User: Here are a target, a STAS/SEC14 domain-containing protein from Acidobacteriota, and a nanobody designed against it.

Target: MNKDRPYIIKLENREKYLYALVSGKTLTSEIAKMYWDEIAEMCCTLKKSKIMIEKDFVKSVSPPEMLEMGVYLGKILSGKKIAFLDQYKNESINELGKVIARNKGVIMRIFKNTEDAEKWLIGG

Starting nanobody: QVQLQESGGGLVQAGGSLRLSCAASGSTSSIIFMGWYRQAPGKEREFVAGILRGGSTFYADSVKGRFTISRDNDTVYLQMNSLKPEDTAVYYCAATLLPPRNPGDLETYWGQGTQVTVSS

Backbone model:
Amino acid sequence: MNKDRPYIIKLENREKYLYALVSGKTLTSEIAKMYWDEIAEMCCTLKKSKIMIEKDFVKSVSPPEMLEMGVYLGKILSGKKIAFLDQYKNESINELGKVIARNKGVIMRIFKNTEDAEKWLIGG
Amino acid sequence: QVQLQESGGGLVQAGGSLRLSCAASGSTSSIIFMGWYRQAPGKEREFVAGILRGGSTFYADSVKGRFTISRDNDTVYLQMNSLKPEDTAVYYCAATLLPPRNPGDLETYWGQGTQVTVSS
């Protein structure tokens, strides 16, 4: 069943982790919940505990929305290892989300390139 | 526990300026985000501006270029320039604390609010 999504998501079942590329115009907390739900469901289906995600949205969410999203990630992905990349300069807002998610049990780091992200995800 | 003391609201003509202050006291070392929200009559409370512990600032699109948020220790300031009648609202200071590590909501403390009225 094809859903009419307000975003594009590409999922790849890689040997050691799930890869996700999510893209769109303006990110909202609703959009973020939708694609994180897809990622979490796929991790469950494929028995993956490691995720690499690349975000490709020009405009990120507001600080209140990111506070909410950090808590939400803890609810659905606690204990998972997540390497996070952003195609755009959203460093401060992404750092806020990381701090909250890590407080809630997500093993998360932000990277500037996929090579470093992969080394961290696989090496441990 | 954190307590927030707001000040600086009032009545001003369009085009004027106001400076809001919010002093945090108590267990302030746990604050990761402080910010200002506003609520006009009949509308939902909306985010205005915020500042992270590391100093990064954020603004709602409606106030960018007119409002400036800053911090000195545990006091946050909102400099509001080029005020418009649409900025009329009760402004609330908020501080969000990093909770104990477990599933659950963040803890946010709110000030009592300060009225800003911009006349045409």
């Amino acid at each position: 069943m094809n859903k009419d999504r307000p975003y594009i998501i590409k999922l790849e079942n890689r040997e050691k982790y799930l890869y996700a590329l999510v893209s769109g115009k303006t990110l909202t907390s609703e959009i973020a919940k939708m694609y994180w739900d897809e990622i979490a469901e796929m991790c469950c289906t494929l028995k993956k505990s490691k995720i690499m995600i690349e975000k490709d949205f020009v405009k990120s969410v507001s600080p209140p929305e990111m506070l909410e999203m950090g808590v939400y990630l803890g609810k659905i992905l606690s204990g998972k290892k997540i390497a996070f990349l952003d195609q755009y300069k959203n460093e401060s807002i992404n750092e806020l989300g990381k701090v909250i998610a890590r407080n809630k049990g997500v093993i998360m780091r932000i990277f500037k390139n996929t090579e470093d992200a992969e080394k961290w995800l696989i090496g441990g | 526990q954190v307590q927030l003391q707001e000040s600086g609201g009032g009545l001003v003509q369009a085009g004027g300026s106001l400076r809001l202050s919010c002093a945090a006291s108590g267990s302030t070392s746990s604050i990761i985000f402080m910010g200002w929200y506003r609520q006009a009559p009949g509308k939902e409370r909306e985010f205005v501006a915020g500042i992270l512990r590391g100093g990064s600032t954020f603004y709602a699109d409606s106030v960018k270029g007119r409002f400036t948020i800053s911090r000195d220790n545990d006091t946050v300031y909102l400099q509001m320039n080029s005020l418009k009648p649409e900025d009329t609202a009760v402004y609330y200071c908020a501080a969000t604390l990093l909770p104990p590590r477990n599933p659950g909501d963040l803890e946010t403390y709110w000030g009592q609010g300060t009225q800003v009225t911009v006349s045409s």

How does the design sit?

Reply: All structures and binding effects here are computed predictions, not measurements. Numbering is sequential along each chain, not an antibody scheme.

The nanobody covers a mostly helical face. Its F33, Y37, F47 and F58 gather around target P63 and P64, while its D61 forms a salt bridge with target K59. CDR2 meets target S92, I93 and L96. I32 in CDR1 rests on target I100, and CDR3 runs across target L67, V71, V99 and I100, making backbone hydrogen bonds to target N103 and K104. Each variant is compared with the template, the best design so far.

User: In CDR3, L98 lies against target V99, I100 and N103. Is the nanobody predicted to bind better with L98F?

Reply: No, far worse. The variant has no reliable modelled placement, so its contacts are unknown. A rigid ring may not fit where the smaller leucine does.

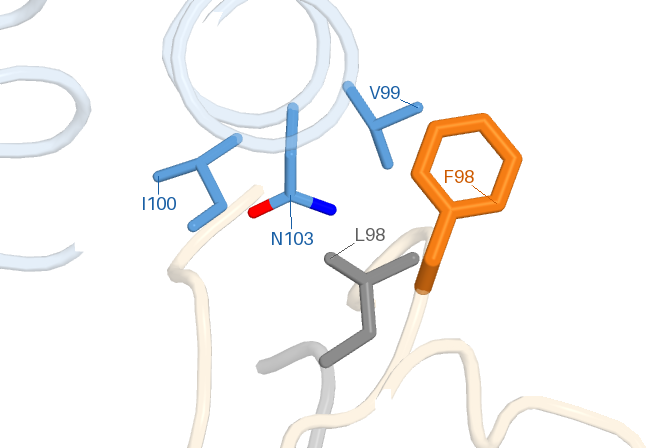
L98F beside target V99, I100 and N103, with the old side chain gray, the new one orange and the target's residues blue. These views use one predicted model apiece and draw its polar contacts as dashes; only those that persist from model to model count as bonds in the text.

User: In CDR2, L52 touches target S92 and L96, and S56 hydrogen-bonds to that S92. In CDR3, N102 makes a backbone hydrogen bond to target K104. Do L52D, S56K and N102D together compromise predicted binding?

Reply: No, they improve it, and this becomes the template. D52 only grazes target L96, K56 only grazes target S92, and D102 has no lasting contact. Nanobody F33 gains target L96, while nanobody P99 loses its backbone bond to target N103. These mostly thinner contacts don't explain the gain, and no single mutation can be credited.

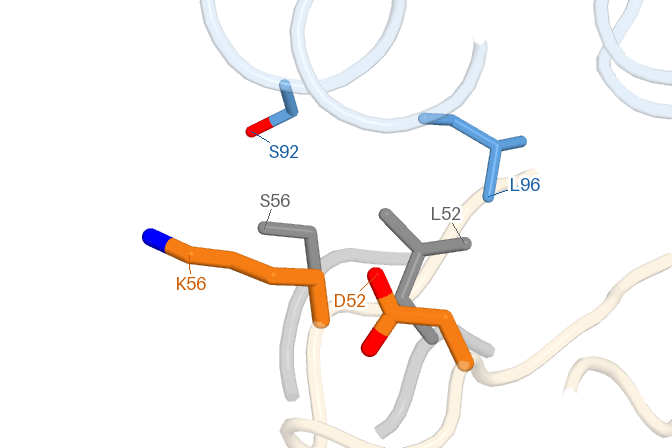
L52D and S56K with target S92 and L96.

User: F58 in CDR2 sits against target P63, S92, I93 and L96. Which way does predicted affinity move with F58W?

Reply: Downward. Tryptophan keeps target P63, S92 and L96 but loses I93. The larger ring probably cannot settle as closely into this largely nonpolar patch.

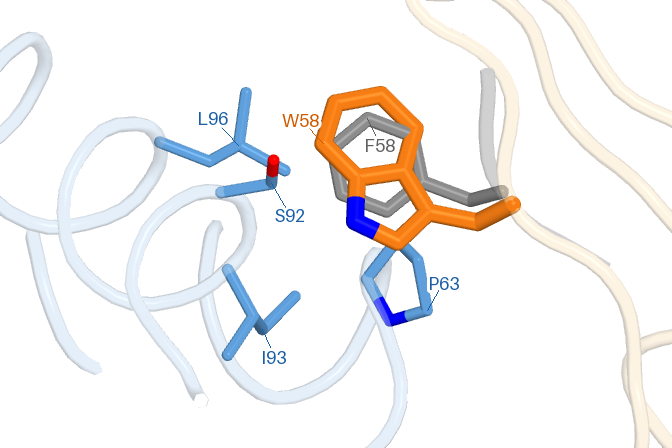
F58W among target P63, S92, I93 and L96.

User: L106 in CDR3 contacts target L67, V71 and I100. Should we expect better binding with L106F?

Reply: No, worse. The ring holds target L67 and V71 but exchanges I100 for E68. Leucine's compact, branched shape seems to suit this hydrophobic surface better than a flat ring.

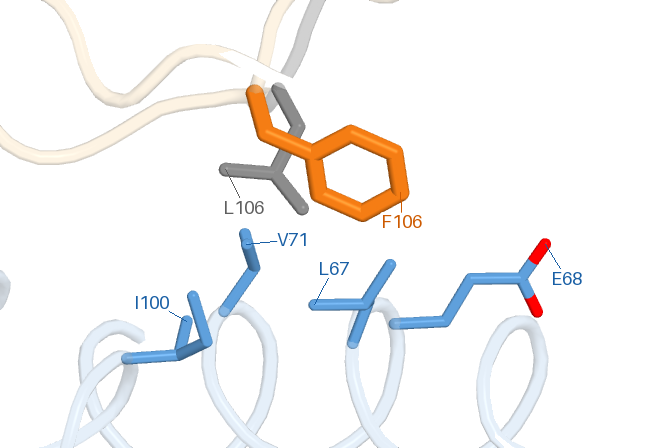
L106F with target L67, E68, V71 and I100.

User: With nanobody F58 on target P63, S92, I93 and L96, and nanobody L106 on target L67, V71 and I100, does pairing F58Y with L106F compromise modelled binding?

Reply: Yes, severely, and no dependable arrangement emerges. L106F is already unfavorable alone; tyrosine may add to the cost, but it isn't tested by itself.

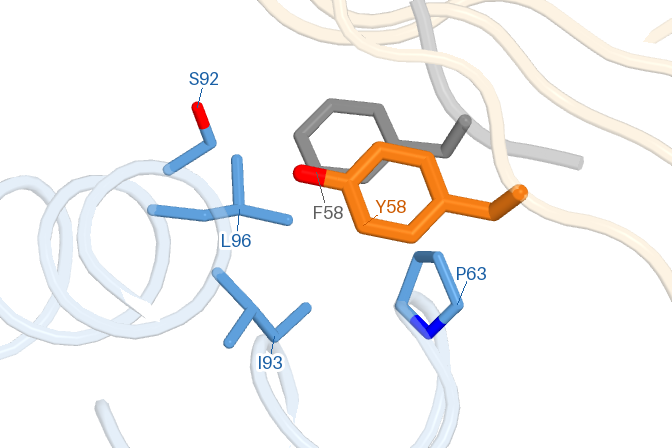
F58Y next to target P63, S92, I93 and L96.

User: Take F58Y, at that same patch, with D105N in CDR3, where the aspartate just brushes target V71. Where does predicted affinity go?

Reply: Sharply downward. Y58 keeps the phenylalanine's partners, and N105 lightly touches target K75, so the contacts don't account for the drop. Removing a negative charge near that lysine could hurt, as could adding a hydroxyl beside nonpolar residues.

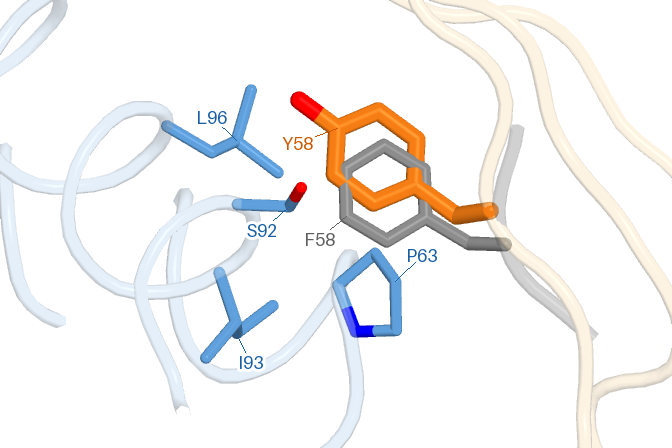
F58Y alongside target P63, S92, I93 and L96.

User: P103 in CDR3 hardly reaches target K104. Is binding predicted to be better with P103S?

Reply: Yes, better, and the mutation joins the template. S103 makes a backbone hydrogen bond to target K104. Nanobody P99 now also leans on that lysine, and nanobody L106 reaches target E68. Proline restricts the backbone and lacks an amide hydrogen, so serine plausibly lets the loop settle more closely.

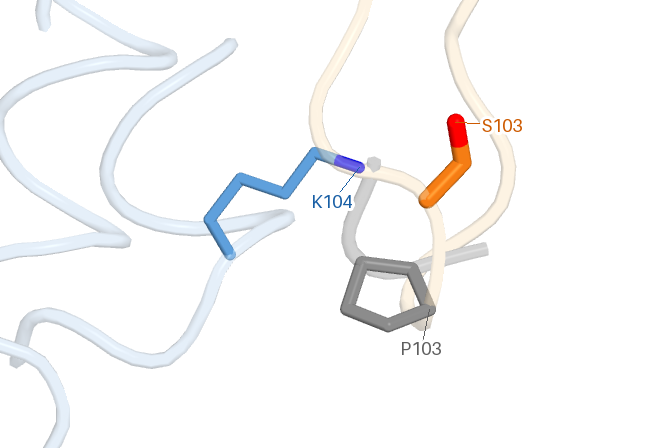
P103S beside target K104.

User: F33 in CDR1 bridges target P63, L67 and L96. Does F33V compromise predicted binding?

Reply: Yes, badly. Valine is left skimming target L67, although nanobody F58 picks up target L96. Valine is hydrophobic too, but apparently too short to span these residues.

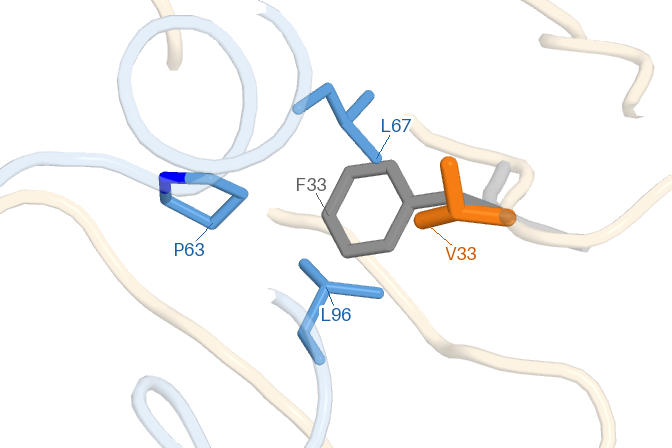
F33V with target P63, L67 and L96.

User: Nanobody F58 now rests on target P63, S92 and I93, and G104 in CDR3 grazes target V71, K75 and K104. Which way does modelled affinity move with F58L and G104R?

Reply: Far downward. Both new residues keep the same partners, but nanobody F33 loses target L67, while nanobody P99 gains target I100. An arginine between target lysines may be repelled, and leucine offers less surface than the ring; either could contribute.

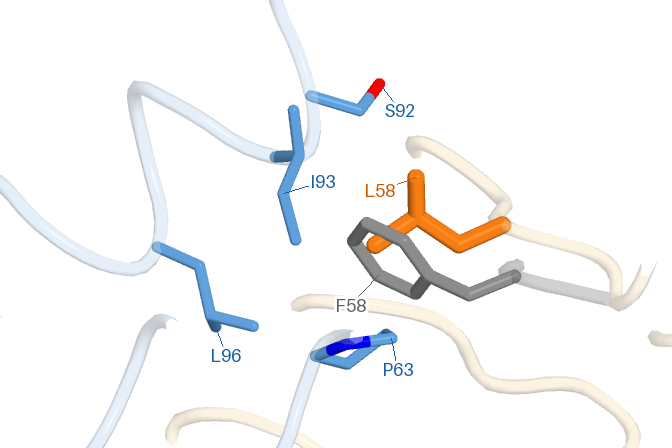
F58L near target P63, S92, I93 and L96.

User: In CDR3, P99 leans on target K104, D102 brushes it, and G104 skims it along with target V71 and K75. Is binding expected to be better with P99A, D102S and G104S?

Reply: No, worse. A99 scarcely meets target K104, S102 has no stable contact, and S104 touches as lightly as glycine. Nanobody L98 gains target I100. Losing proline's packing or the charge near the lysine could matter, though the effects can't be separated.

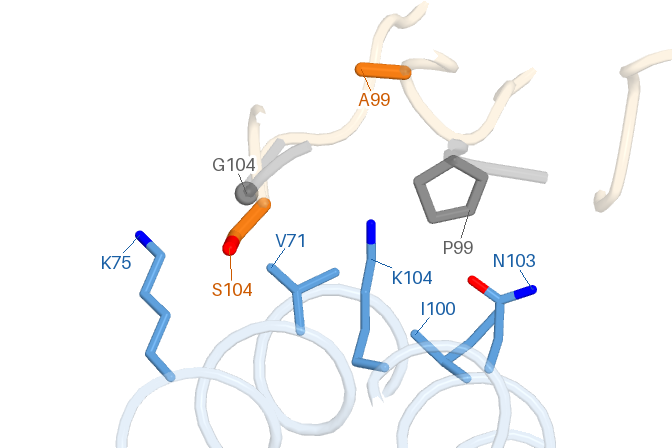
P99A and G104S with target V71, K75, I100, N103 and K104.

User: Nanobody K56 grazes target S92, nanobody R101 grazes target N103, K104 and G105, and nanobody L106 sits on target L67, E68 and V71. Do K56S, R101E and L106F compromise predicted binding?

Reply: Yes, heavily. S56 recovers its hydrogen bond to target S92, E101 only brushes target N103, and F106 lies on target L67, V71 and I100. The restored bond doesn't rescue the combination. L106F is a suspect given its earlier result, though not necessarily the only one.

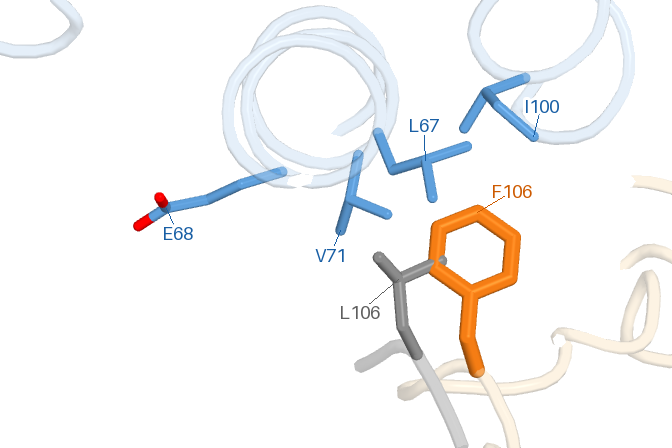
L106F against target L67, E68, V71 and I100.

User: Nanobody F58 contacts target P63, S92 and I93. Nanobody R101 lightly meets target N103, K104 and G105, and nanobody G104 lightly meets target V71, K75 and K104. Where does computed affinity go with F58Y, R101P and G104D?

Reply: Downward. Y58 keeps its neighbors and hydrogen-bonds to the backbone of target S92, P101 makes a backbone bond to target K104, and D104 rests against target K75. These added contacts don't explain the loss. Polar groups must shed water to pair, and proline constrains the loop, so there may be hidden costs.

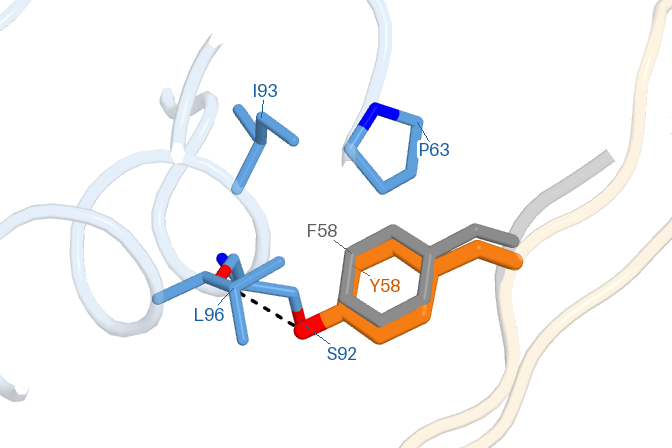
F58Y beside target P63, S92, I93 and L96.

User: Nanobody F58 still sits on target P63, S92 and I93, nanobody P99 on target K104, and nanobody L106 on target L67, E68 and V71. Is predicted binding better with F58L, P99A and L106I?

Reply: No, far worse, with no trustworthy docking position. Every replacement is nonpolar, yet each shrinks or reshapes a packing residue, which suggests that hydrophobicity alone is not enough.

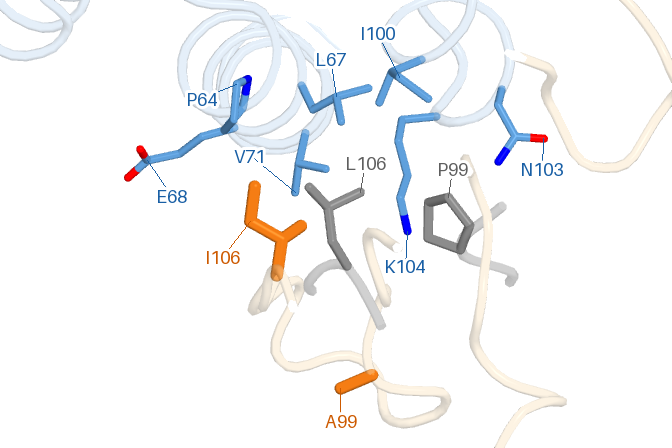
L106I and P99A with target P64, L67, E68, V71, I100, N103 and K104.

User: In CDR1, T28 has no lasting contact and I32 touches target I100. Do T28I and I32Y compromise modelled binding?

Reply: No, they improve it, and both enter the template. I28 remains uninvolved, while Y32 spreads over target L67, L96, V99 and I100. Nanobody F58 gains target L96, and nanobody P99 gains target I100. The tyrosine plausibly fills hydrophobic space that isoleucine leaves open, though the pair is only tested together.

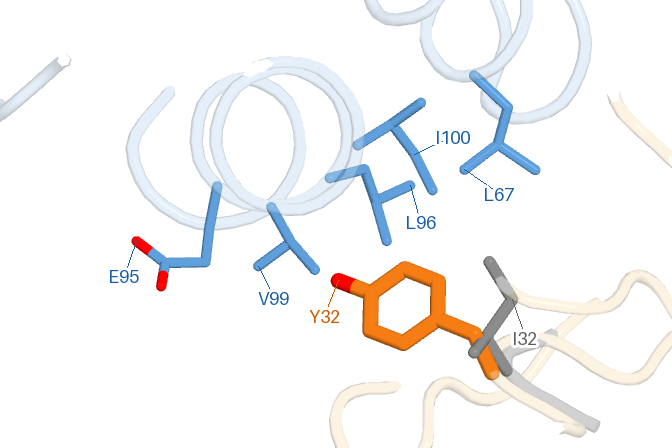
I32Y with target L67, E95, L96, V99 and I100.

User: Nanobody S103 now just grazes target K104, and nanobody L106 contacts target L67, E68 and V71. Which way does predicted affinity move with S103D and L106F?

Reply: Steeply downward, and the complex has no well-defined arrangement. An aspartate near a lysine sounds attractive, but it arrives with a ring that is unfavorable alone, so its own effect is unknown.

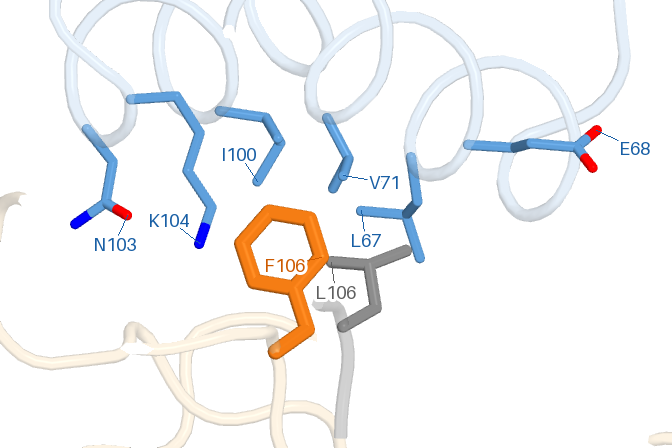
L106F with target L67, E68, V71, I100, N103 and K104.

User: Nanobody F58 once more covers target P63, S92, I93 and L96. Should binding be predicted better with F58P?

Reply: No, far worse. Proline retains only target P63, and nanobody D105 loses the salt bridge it makes to target K75 in this template. Removing the ring probably uncovers the patch, and proline may also distort the strand.

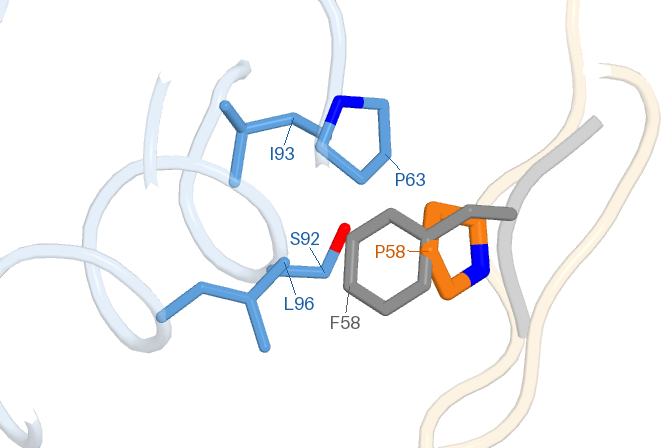
F58P with target P63, S92, I93 and L96.

User: Besides F58 on that patch, the nanobody has P100 in CDR3 making a backbone hydrogen bond to target K104. Do F58Y and P100Y compromise expected binding?

Reply: Yes, greatly. Y58 bonds to the backbone of target S92 but loses target I93. Y100 makes no steady contact, and nanobody P99 comes off target I100. The proline may help shape the loop, though F58Y could share the blame.

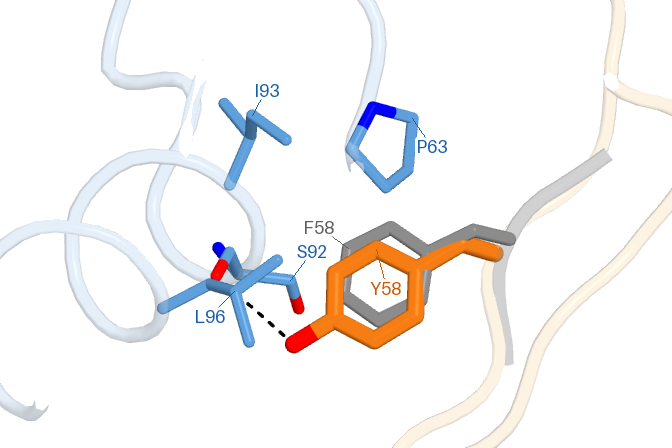
F58Y against target P63, S92, I93 and L96.

User: Nanobody F58 covers the same patch. Nanobody P99 lies on target I100 and K104, with a backbone bond to target N103, and nanobody D105 pairs with target K75. Where does predicted affinity go with F58L, P99D and D105L?

Reply: Far downward, with no convincing placement. The variant removes a ring, puts a charge beside a hydrophobic residue and gives up a salt bridge, any of which might be costly.

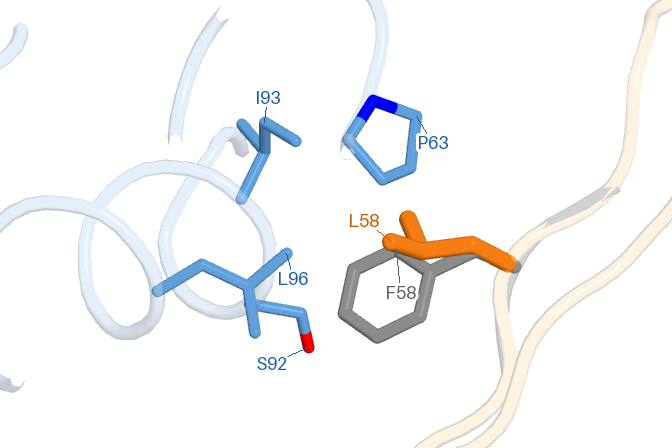
F58L with target P63, S92, I93 and L96, the variant overlaid on the template's pose.

User: Which design comes out best overall?

Reply: The one carrying T28I, I32Y, L52D, S56K, N102D and P103S. It is predicted to bind far better than the start, and its interface is modelled with confidence.

Final nanobody: QVQLQESGGGLVQAGGSLRLSCAASGSISSIYFMGWYRQAPGKEREFVAGIDRGGKTFYADSVKGRFTISRDNDTVYLQMNSLKPEDTAVYYCAATLLPPRDSGDLETYWGQGTQVTVSS

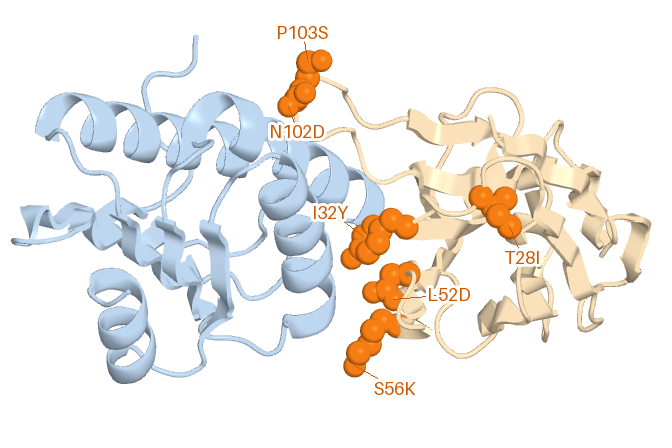
The whole final complex, with the target pale blue, the nanobody pale orange and the side chains that differ from the start as orange spheres.

User: What does this target want from a binder?

Reply: The predictions favor closely fitted cover of its nonpolar surface. Nanobody F33 spans target P63, L67 and L96, and nanobody F58 covers target P63, S92, I93 and L96; phenylalanine does best among the residues tried at both. Nanobody Y32 extends that cover to target V99 and I100, and L106 supplies a compact side chain against target L67 and V71. The nanobody's Y37 and F47 hold target P64.

At the rim, the favored design pairs nanobody D61 and D105 with target K59 and K75. Its CDR3 keeps P99, P100 and G104, whose backbones bond to target N103 or K104, and prefers serine to proline at nanobody position 103.

On the nanobody, the predictions argue against valine at 33, tryptophan or proline at 58, and phenylalanine at 98 or 106. Tyrosine and leucine at 58 also fare poorly, though only in combinations. An added hydrogen bond is no guarantee of a predicted gain, and preserving the fit of the nonpolar core looks the safer priority.